Side-chain swaps in a minibinder against MoaD

This site on MoaD, a molybdenum cofactor biosynthesis protein from Actinomycetes, posed a mixed chemical problem. Its strands carried leucines and a tyrosine alongside polar and acidic groups, while the adjoining tail offered prolines, a phenylalanine and small residues with little but backbone to hold. Covering such a surface means displacing water from greasy and polar atoms alike.

The target sequence was: MSLTINYYAAAKASVGQDSQELDFEALPRDGDGRVTRGAVENALIAAHPTAPAGEQPLAEVLERCSFLLDGQACPEPETEIPDGSALDVLPPFAGG

The starting design, a helical minibinder of 64 residues, was: MSREEFERRALEEWARILRELRRRYGKRVFRDLYRILKRFFGEGLSEEFRRRFRRLIRELERAP

Predicted starting complex, target first:
């Protein structure tokens, strides 16, 4: 099945689109056979290596983002991502 | 750009994001969102920004 990724703010700007689907079966697994949030992040970076002119690269933006997995907090990169789920990529807060 | 202007733009952007999240997941999304957001409240954000952000979330939690 597909994994749905929803982008917001700086992450949306870095990718140039609101959302995408990833082929879940193509994602790498860890030693327990699970797809982690970290693996998903790396797949997104590989899919979007170059940001549009004037925007930060996705790799830099993701370091500061927060994530929701099906509307629930997903704070750890080791968190398992189930097939068919949705991941929301939320921007960092503004800071001076 | 001043810090005040930067924070004002950030609040406007977050208002749009929070409304979309509420629409997609319902008001319960804000309970989990507070867990994520508590990590960031100490990152040099003004007290005014924090108050306005919390007010925005409370308003969206109470909306019909």
């Amino acid at each position: 099945m597909s994994l749905t990724i929803n982008y917001y703010a700086a992450a949306k700007a870095s990718v140039g689109q609101d959302s995408q689907e990833l082929d879940f079966e193509a994602l790498p697994r860890d030693g327990d056979g699970r797809v982690t949030r970290g693996a998903v992040e790396n797949a997104l970076i590989a899919a979007h290596p170059t940001a549009p002119a004037g925007e930060q690269p996705l790799a830099e933006v993701l370091e500061r983002c927060s994530f929701l997995l099906d509307g629930q907090a997903c704070p750890e990169p080791e968190t398992e991502i189930p097939d068919g789920s949705a991941l929301d990529v939320l921007p960092p807060f503004a800071g001076g | 750009m001043s810090r005040e202007e930067f924070e004002r733009r950030a609040l406007e952007e977050w208002a749009r994001i929070l409304r979309e999240l509420r629409r997609r997941y319902g008001k319960r999304v804000f309970r989990d969102l507070y867990r994520i957001l508590k990590r960031f409240f100490g990152e040099g954000l003004s007290e005014e920004f924090r108050r306005r952000f919390r007010r925005l979330i409370r308003e969206l939690e109470r909306a019909p």

All structures and outcomes here were computed, and none was measured in an assay. Each trial was compared with the incumbent, the best design up to that point. Target residues are identified as such, and all others belong to the binder.

Trial 1 made the swaps W14M/I17V in the first helix and was predicted to weaken binding. W14 had rested against target P91 and F93, and I17 against target Y8 and P91. Both smaller replacements let go of the proline, and L45, F49 and F53 lost target F93. New contacts with target Y8 and S66 apparently did not make up for the looser hold on the tail.

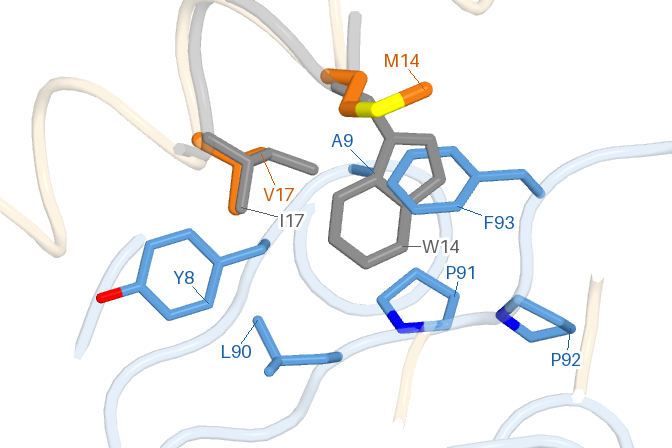
W14M/I17V is shown near target Y8, P91 and F93, with old side chains gray, new ones orange and target residues blue. Throughout, dashed lines are the polar contacts of just the one model drawn; the text follows the consensus of the predictions, so the two can differ.

With E13I/D32S/L45V applied in trial 2, modelled binding strengthened. In the second helix, S32 hydrogen-bonded to the backbone of target G71, where D32 had bonded to that of target A73. I13 only grazed target A9, which E13 had leaned on, and V45 in the loop kept target A94 but lost F93. Shedding negative charge may have suited this acidic target, though no swap was tested alone. All three were carried forward.

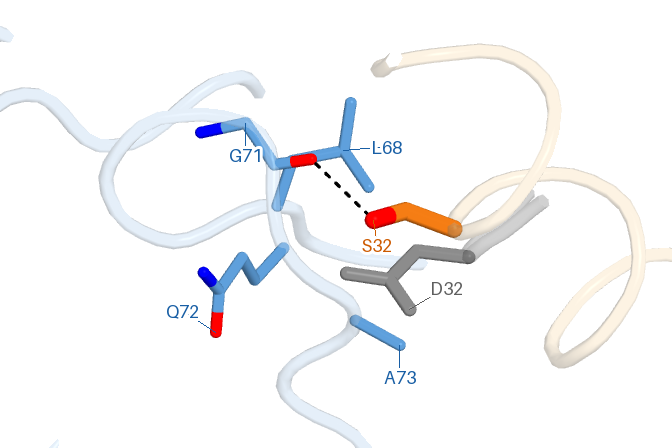
D32S is shown with target L68, G71, Q72 and A73.

In trial 3, the R24K/Y25V variant performed far worse than the incumbent in the prediction. Late in the first helix, R24 had formed a salt bridge with target D88 and a hydrogen bond with target Y8. Y25 had bonded to the same aspartate while lying against target D70 and G71. Lysine keeps the charge without arginine's broad bonding geometry, and valine has no hydroxyl. The variant could not be placed reliably, so damage to this network was only an inference.

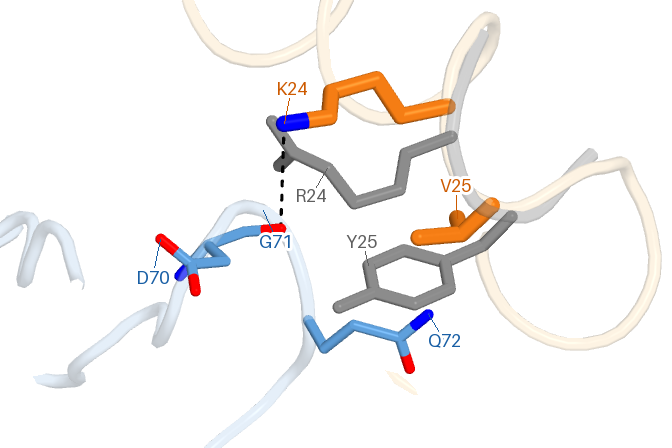
R24K/Y25V is shown near target D70, G71 and Q72, with the old binder laid onto the new pose.

Y25N/L33Y, in trial 4, seemed to diminish predicted affinity sharply, and again no dependable arrangement emerged. Asparagine removed the ring that had covered target D70 and G71, while tyrosine added bulk and polarity where L33, in the second helix, had met target L68. Either change could have spoiled the fit.

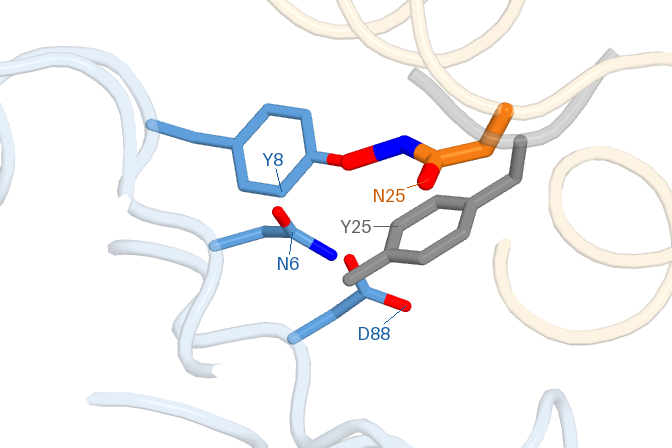
Y25N is shown near target N6, Y8 and D88, with the old binder superimposed on the new pose.

For trial 5, the prediction was that L21S/F49V greatly weakened binding. L21 in the first helix had covered target L68 and L90, and F49 in the third had touched target F93. The new complex was too uncertain to read, but a small polar serine would be a poor partner for leucines, and valine would offer the tail less surface.

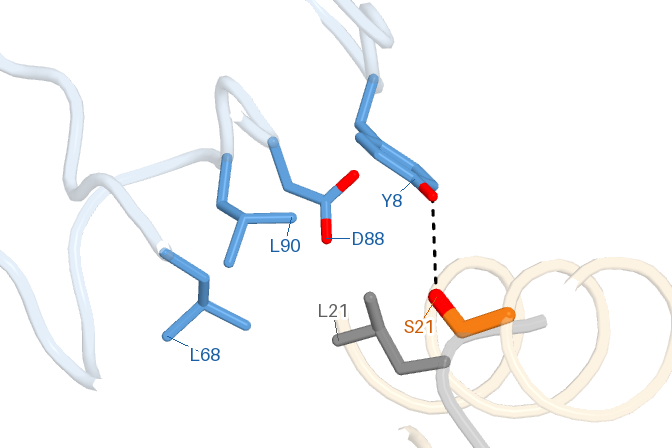
L21S is shown with target Y8, L68, D88 and L90.

When R24Y/Y25R was applied in trial 6, computed binding fell steeply, leaving no trustworthy geometry. The swaps merely exchanged the side chains that had engaged target D88. This suggested that having an arginine and a tyrosine nearby was not enough, and that their placement on the helix mattered.

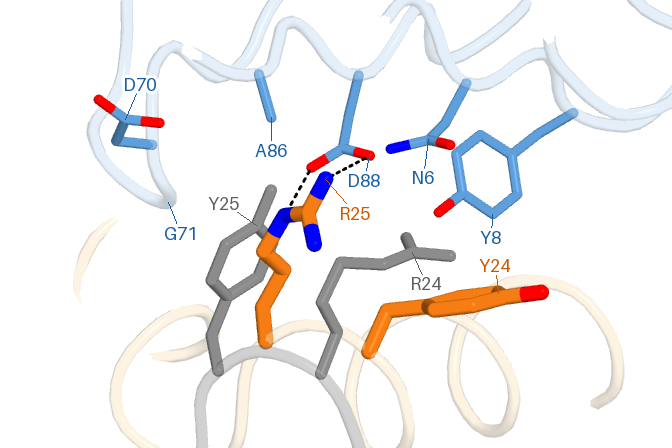
R24Y/Y25R is shown with target Y8, D70, G71 and D88.

The W14N/F40E variant of trial 7 was predicted to perform worse than the incumbent. W14 had spanned target L90, P91 and F93 and bonded to the backbone of target P92, whereas N14 reached only target F93, including its backbone. In the loop, E40 traded F40's packing against target S66 and F93 for contact with target P92 and a hydrogen bond to the F93 backbone. I17 also lost target P91. The new polar bonds probably could not replace the broad indole surface.

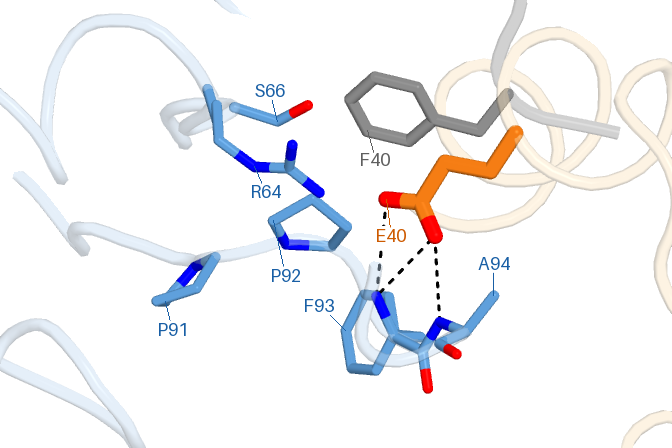
F40E is shown with target R64, S66, P92 and F93.

In trial 8, Y25N/R35F appeared to lower modelled affinity. N25 still hydrogen-bonded to target D88 but no longer covered target D70 and G71, and R24 lost its salt bridge. F35, in the second helix, settled against target A73, which R35 had only brushed. The loss was milder than in trial 4, so either L33Y had added harm there or R35F compensated here.

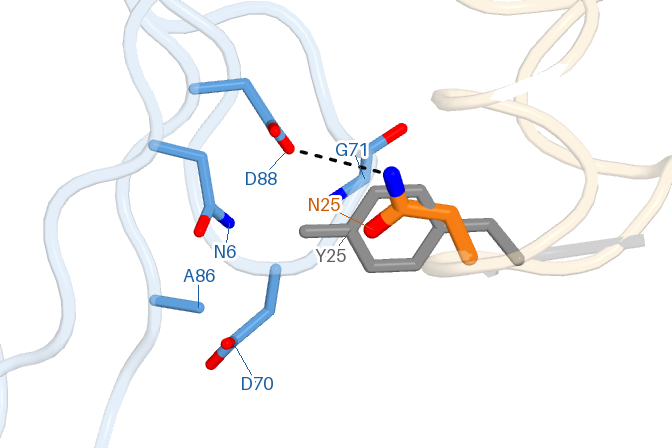
Y25N is shown with target D70, G71 and D88.

The expectation from trial 9 was that F6M/I13V left binding about unchanged. F6, early in the first helix, had lain along target A94, G95 and G96, while M6 found no lasting contact. V13 stayed as marginal to target A9 as I13, and E20 lost target Y8. Covering the tip of the tail seemed to matter little, and the incumbent was retained.

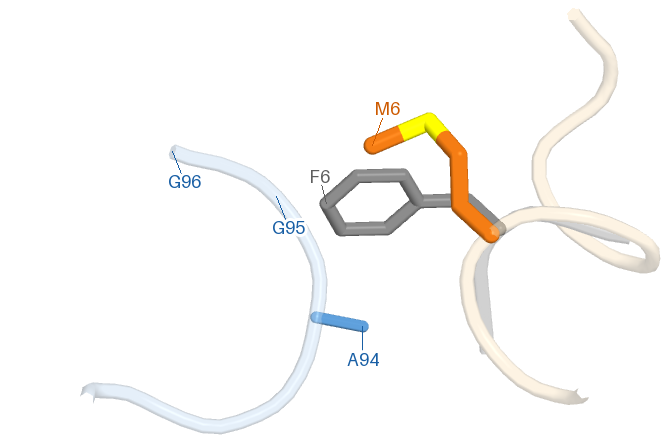
F6M is shown with target A94, G95 and G96.

Once F40E/F49Y was applied in trial 10, predicted binding strengthened, and both swaps were kept. E40 hydrogen-bonded to target S66, which F40 had simply covered, and still touched target F93. Y49 preserved the old ring's contact with target F93, added a hydrogen bond to its backbone and reached target A94. Adding polar partners while retaining packing was a plausible reason for the gain. F40E had also been part of the losing trial 7, so its accompanying swap evidently mattered.

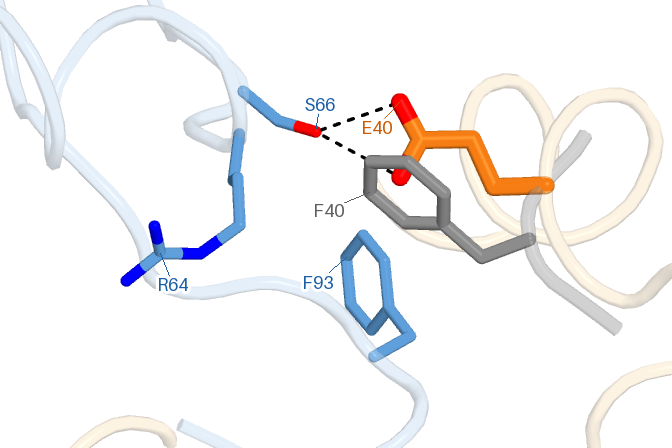
F40E is shown with target R64, S66 and F93.

Against the target, the W14L/F53I variant of trial 11 was computed to do worse than the incumbent. L14 kept target F93 but gave up target L90, P91 and P92, including the backbone hydrogen bond, which a leucine side chain cannot make. I53 in the third helix scarcely reached target F93, where F53 had rested, and F41 lost that contact. Gains by S32 and E40 apparently did not offset this thinner enclosure of the tail.

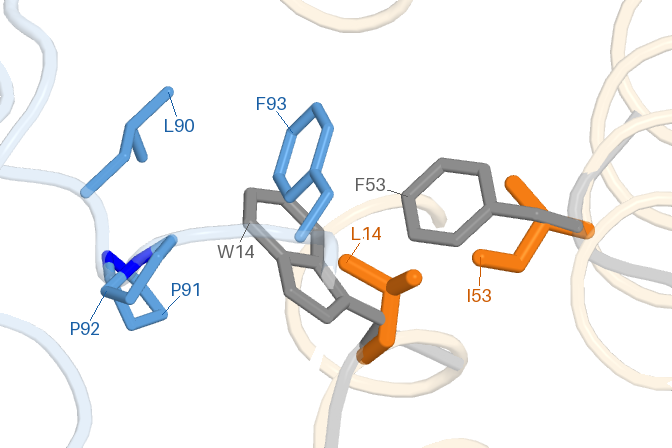
W14L/F53I is shown with target L90, P91, P92 and F93.

Y34R/F53M, in trial 12, seemed to enhance predicted affinity and entered the incumbent. Position 34 in the second helix had no consistent target contact before or after, and M53 held target F93 as F53 had. L33 shifted from target L68 to F93, E40 bonded to the target F93 backbone, S32 gained target A73, and R24 lost target N6. Flexible methionine may have let its neighbours settle around the ring, but an indirect effect of R34 could not be excluded.

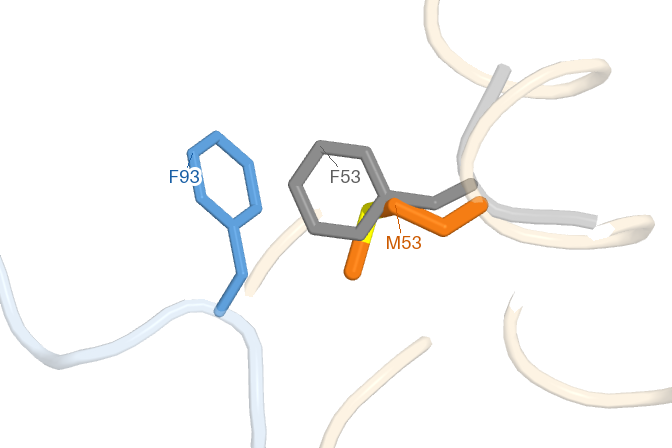
F53M is shown with target F93.

In trial 13, L37A/R50A was expected to leave binding much as it was. A37 in the second helix still touched target F93 despite being smaller than leucine, and E40 gained contact with target P92 and F93. Position 50 in the third helix engaged the target in neither form. The swaps were not adopted.

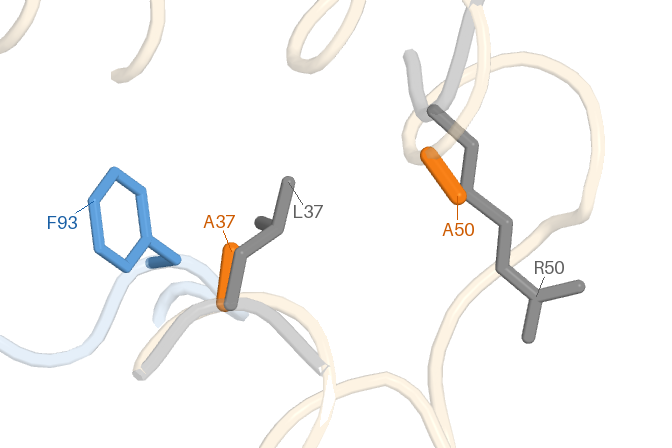
L37A/R50A is shown with target F93.

When F6W/W14L was applied in trial 14, modelled binding weakened. W6 touched target G95 just as F6 had, while L14 again surrendered target L90, P91 and P92 along with the hydrogen bond. L21, I36 and M53 lost target D88, A73 and F93, respectively. Every variant that replaced W14 had fared worse, which pointed to the indole's combination of breadth and a hydrogen-bond donor, although it was never changed alone.

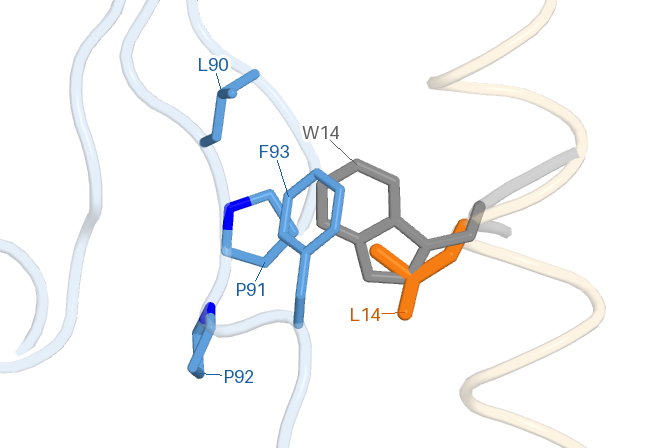
W14L is shown with target L90, P91, P92 and F93.

The L37A/R54L variant of trial 15 performed on par with the incumbent in the prediction and was set aside. Alanine again maintained the leucine's contact with target F93, neither side chain at position 54 in the third helix held the target, and R24 regained target N6. Together with trial 13, this suggested that the bulk of L37 was dispensable.

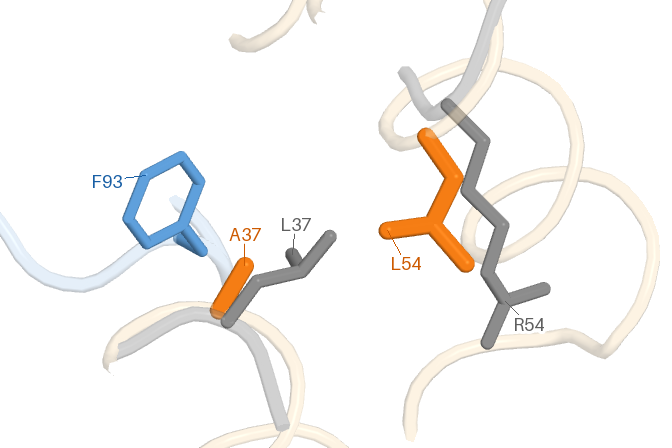
L37A/R54L is shown with target F93.

In trial 16, V45A/Y49H appeared to raise computed affinity, and both swaps were kept. A45 retained the valine's contact with target A94. H49 preserved the tyrosine's hydrogen bond to the target F93 backbone and also touched target A94. The backbone of F41 now bonded to the backbones of target F93 and A94, and R39 formed a salt bridge with target E76, although L33's contact and E40's bond with target F93 disappeared. The smaller side chains may have let the loop pair directly with the tail.

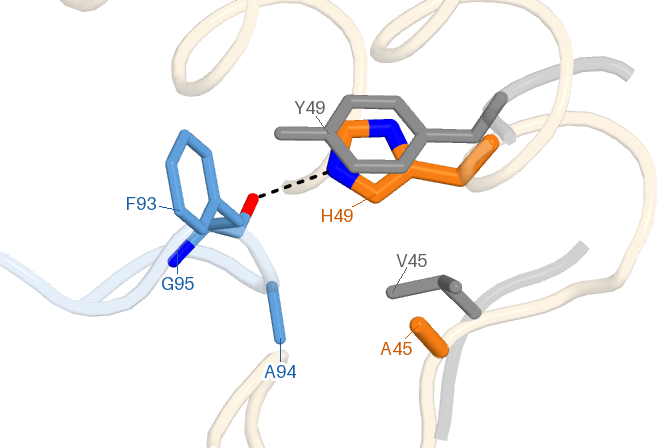
V45A/Y49H is shown with target F93, A94 and G95.

That variant was the best design overall. It differed from the start by E13I/D32S/Y34R/F40E/L45A/F49H/F53M and was predicted to bind far better, with a confidently modelled interface.

Its sequence was: MSREEFERRALEIWARILRELRRRYGKRVFRSLRRILKREFGEGASEEHRRRMRRLIRELERAP

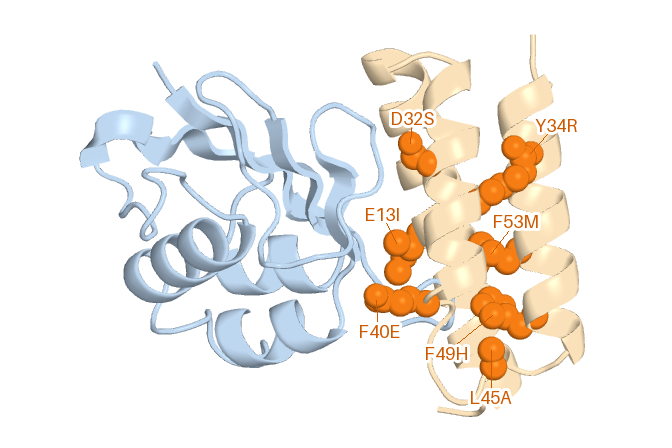
The whole final complex is shown with the target pale blue, the binder pale orange and the side chains that differ from the start as orange spheres.

Along the target's strands, the predictions favored arginine at binder position 24 and tyrosine at 25, both engaging target D88, with a hydrophobic residue such as L21 over target L68 and L90. At the base of the tail they favored tryptophan at 14, covering target L90, P91 and F93 and bonding to the P92 backbone, supported by I17. Variants that shrank or rearranged these residues all did worse, most severely among those altering positions 21, 24 or 25. Because swaps always came in groups, these assignments remained inferences.

Around target F93, the predictions favored a nonpolar enclosure, supplied by I36, L37, F41, M53 and I57, together with hydrogen bonds to the tail's backbone from the binder's loop and from a polar ring at 49. Small residues at 32 and 45 accompanied gains, while positions 6, 13, 37, 50 and 54 appeared tolerant of the swaps tried. The changes to avoid were those that gave up the broad rings at 14 or 25 for smaller side chains, even ones that could still form a hydrogen bond.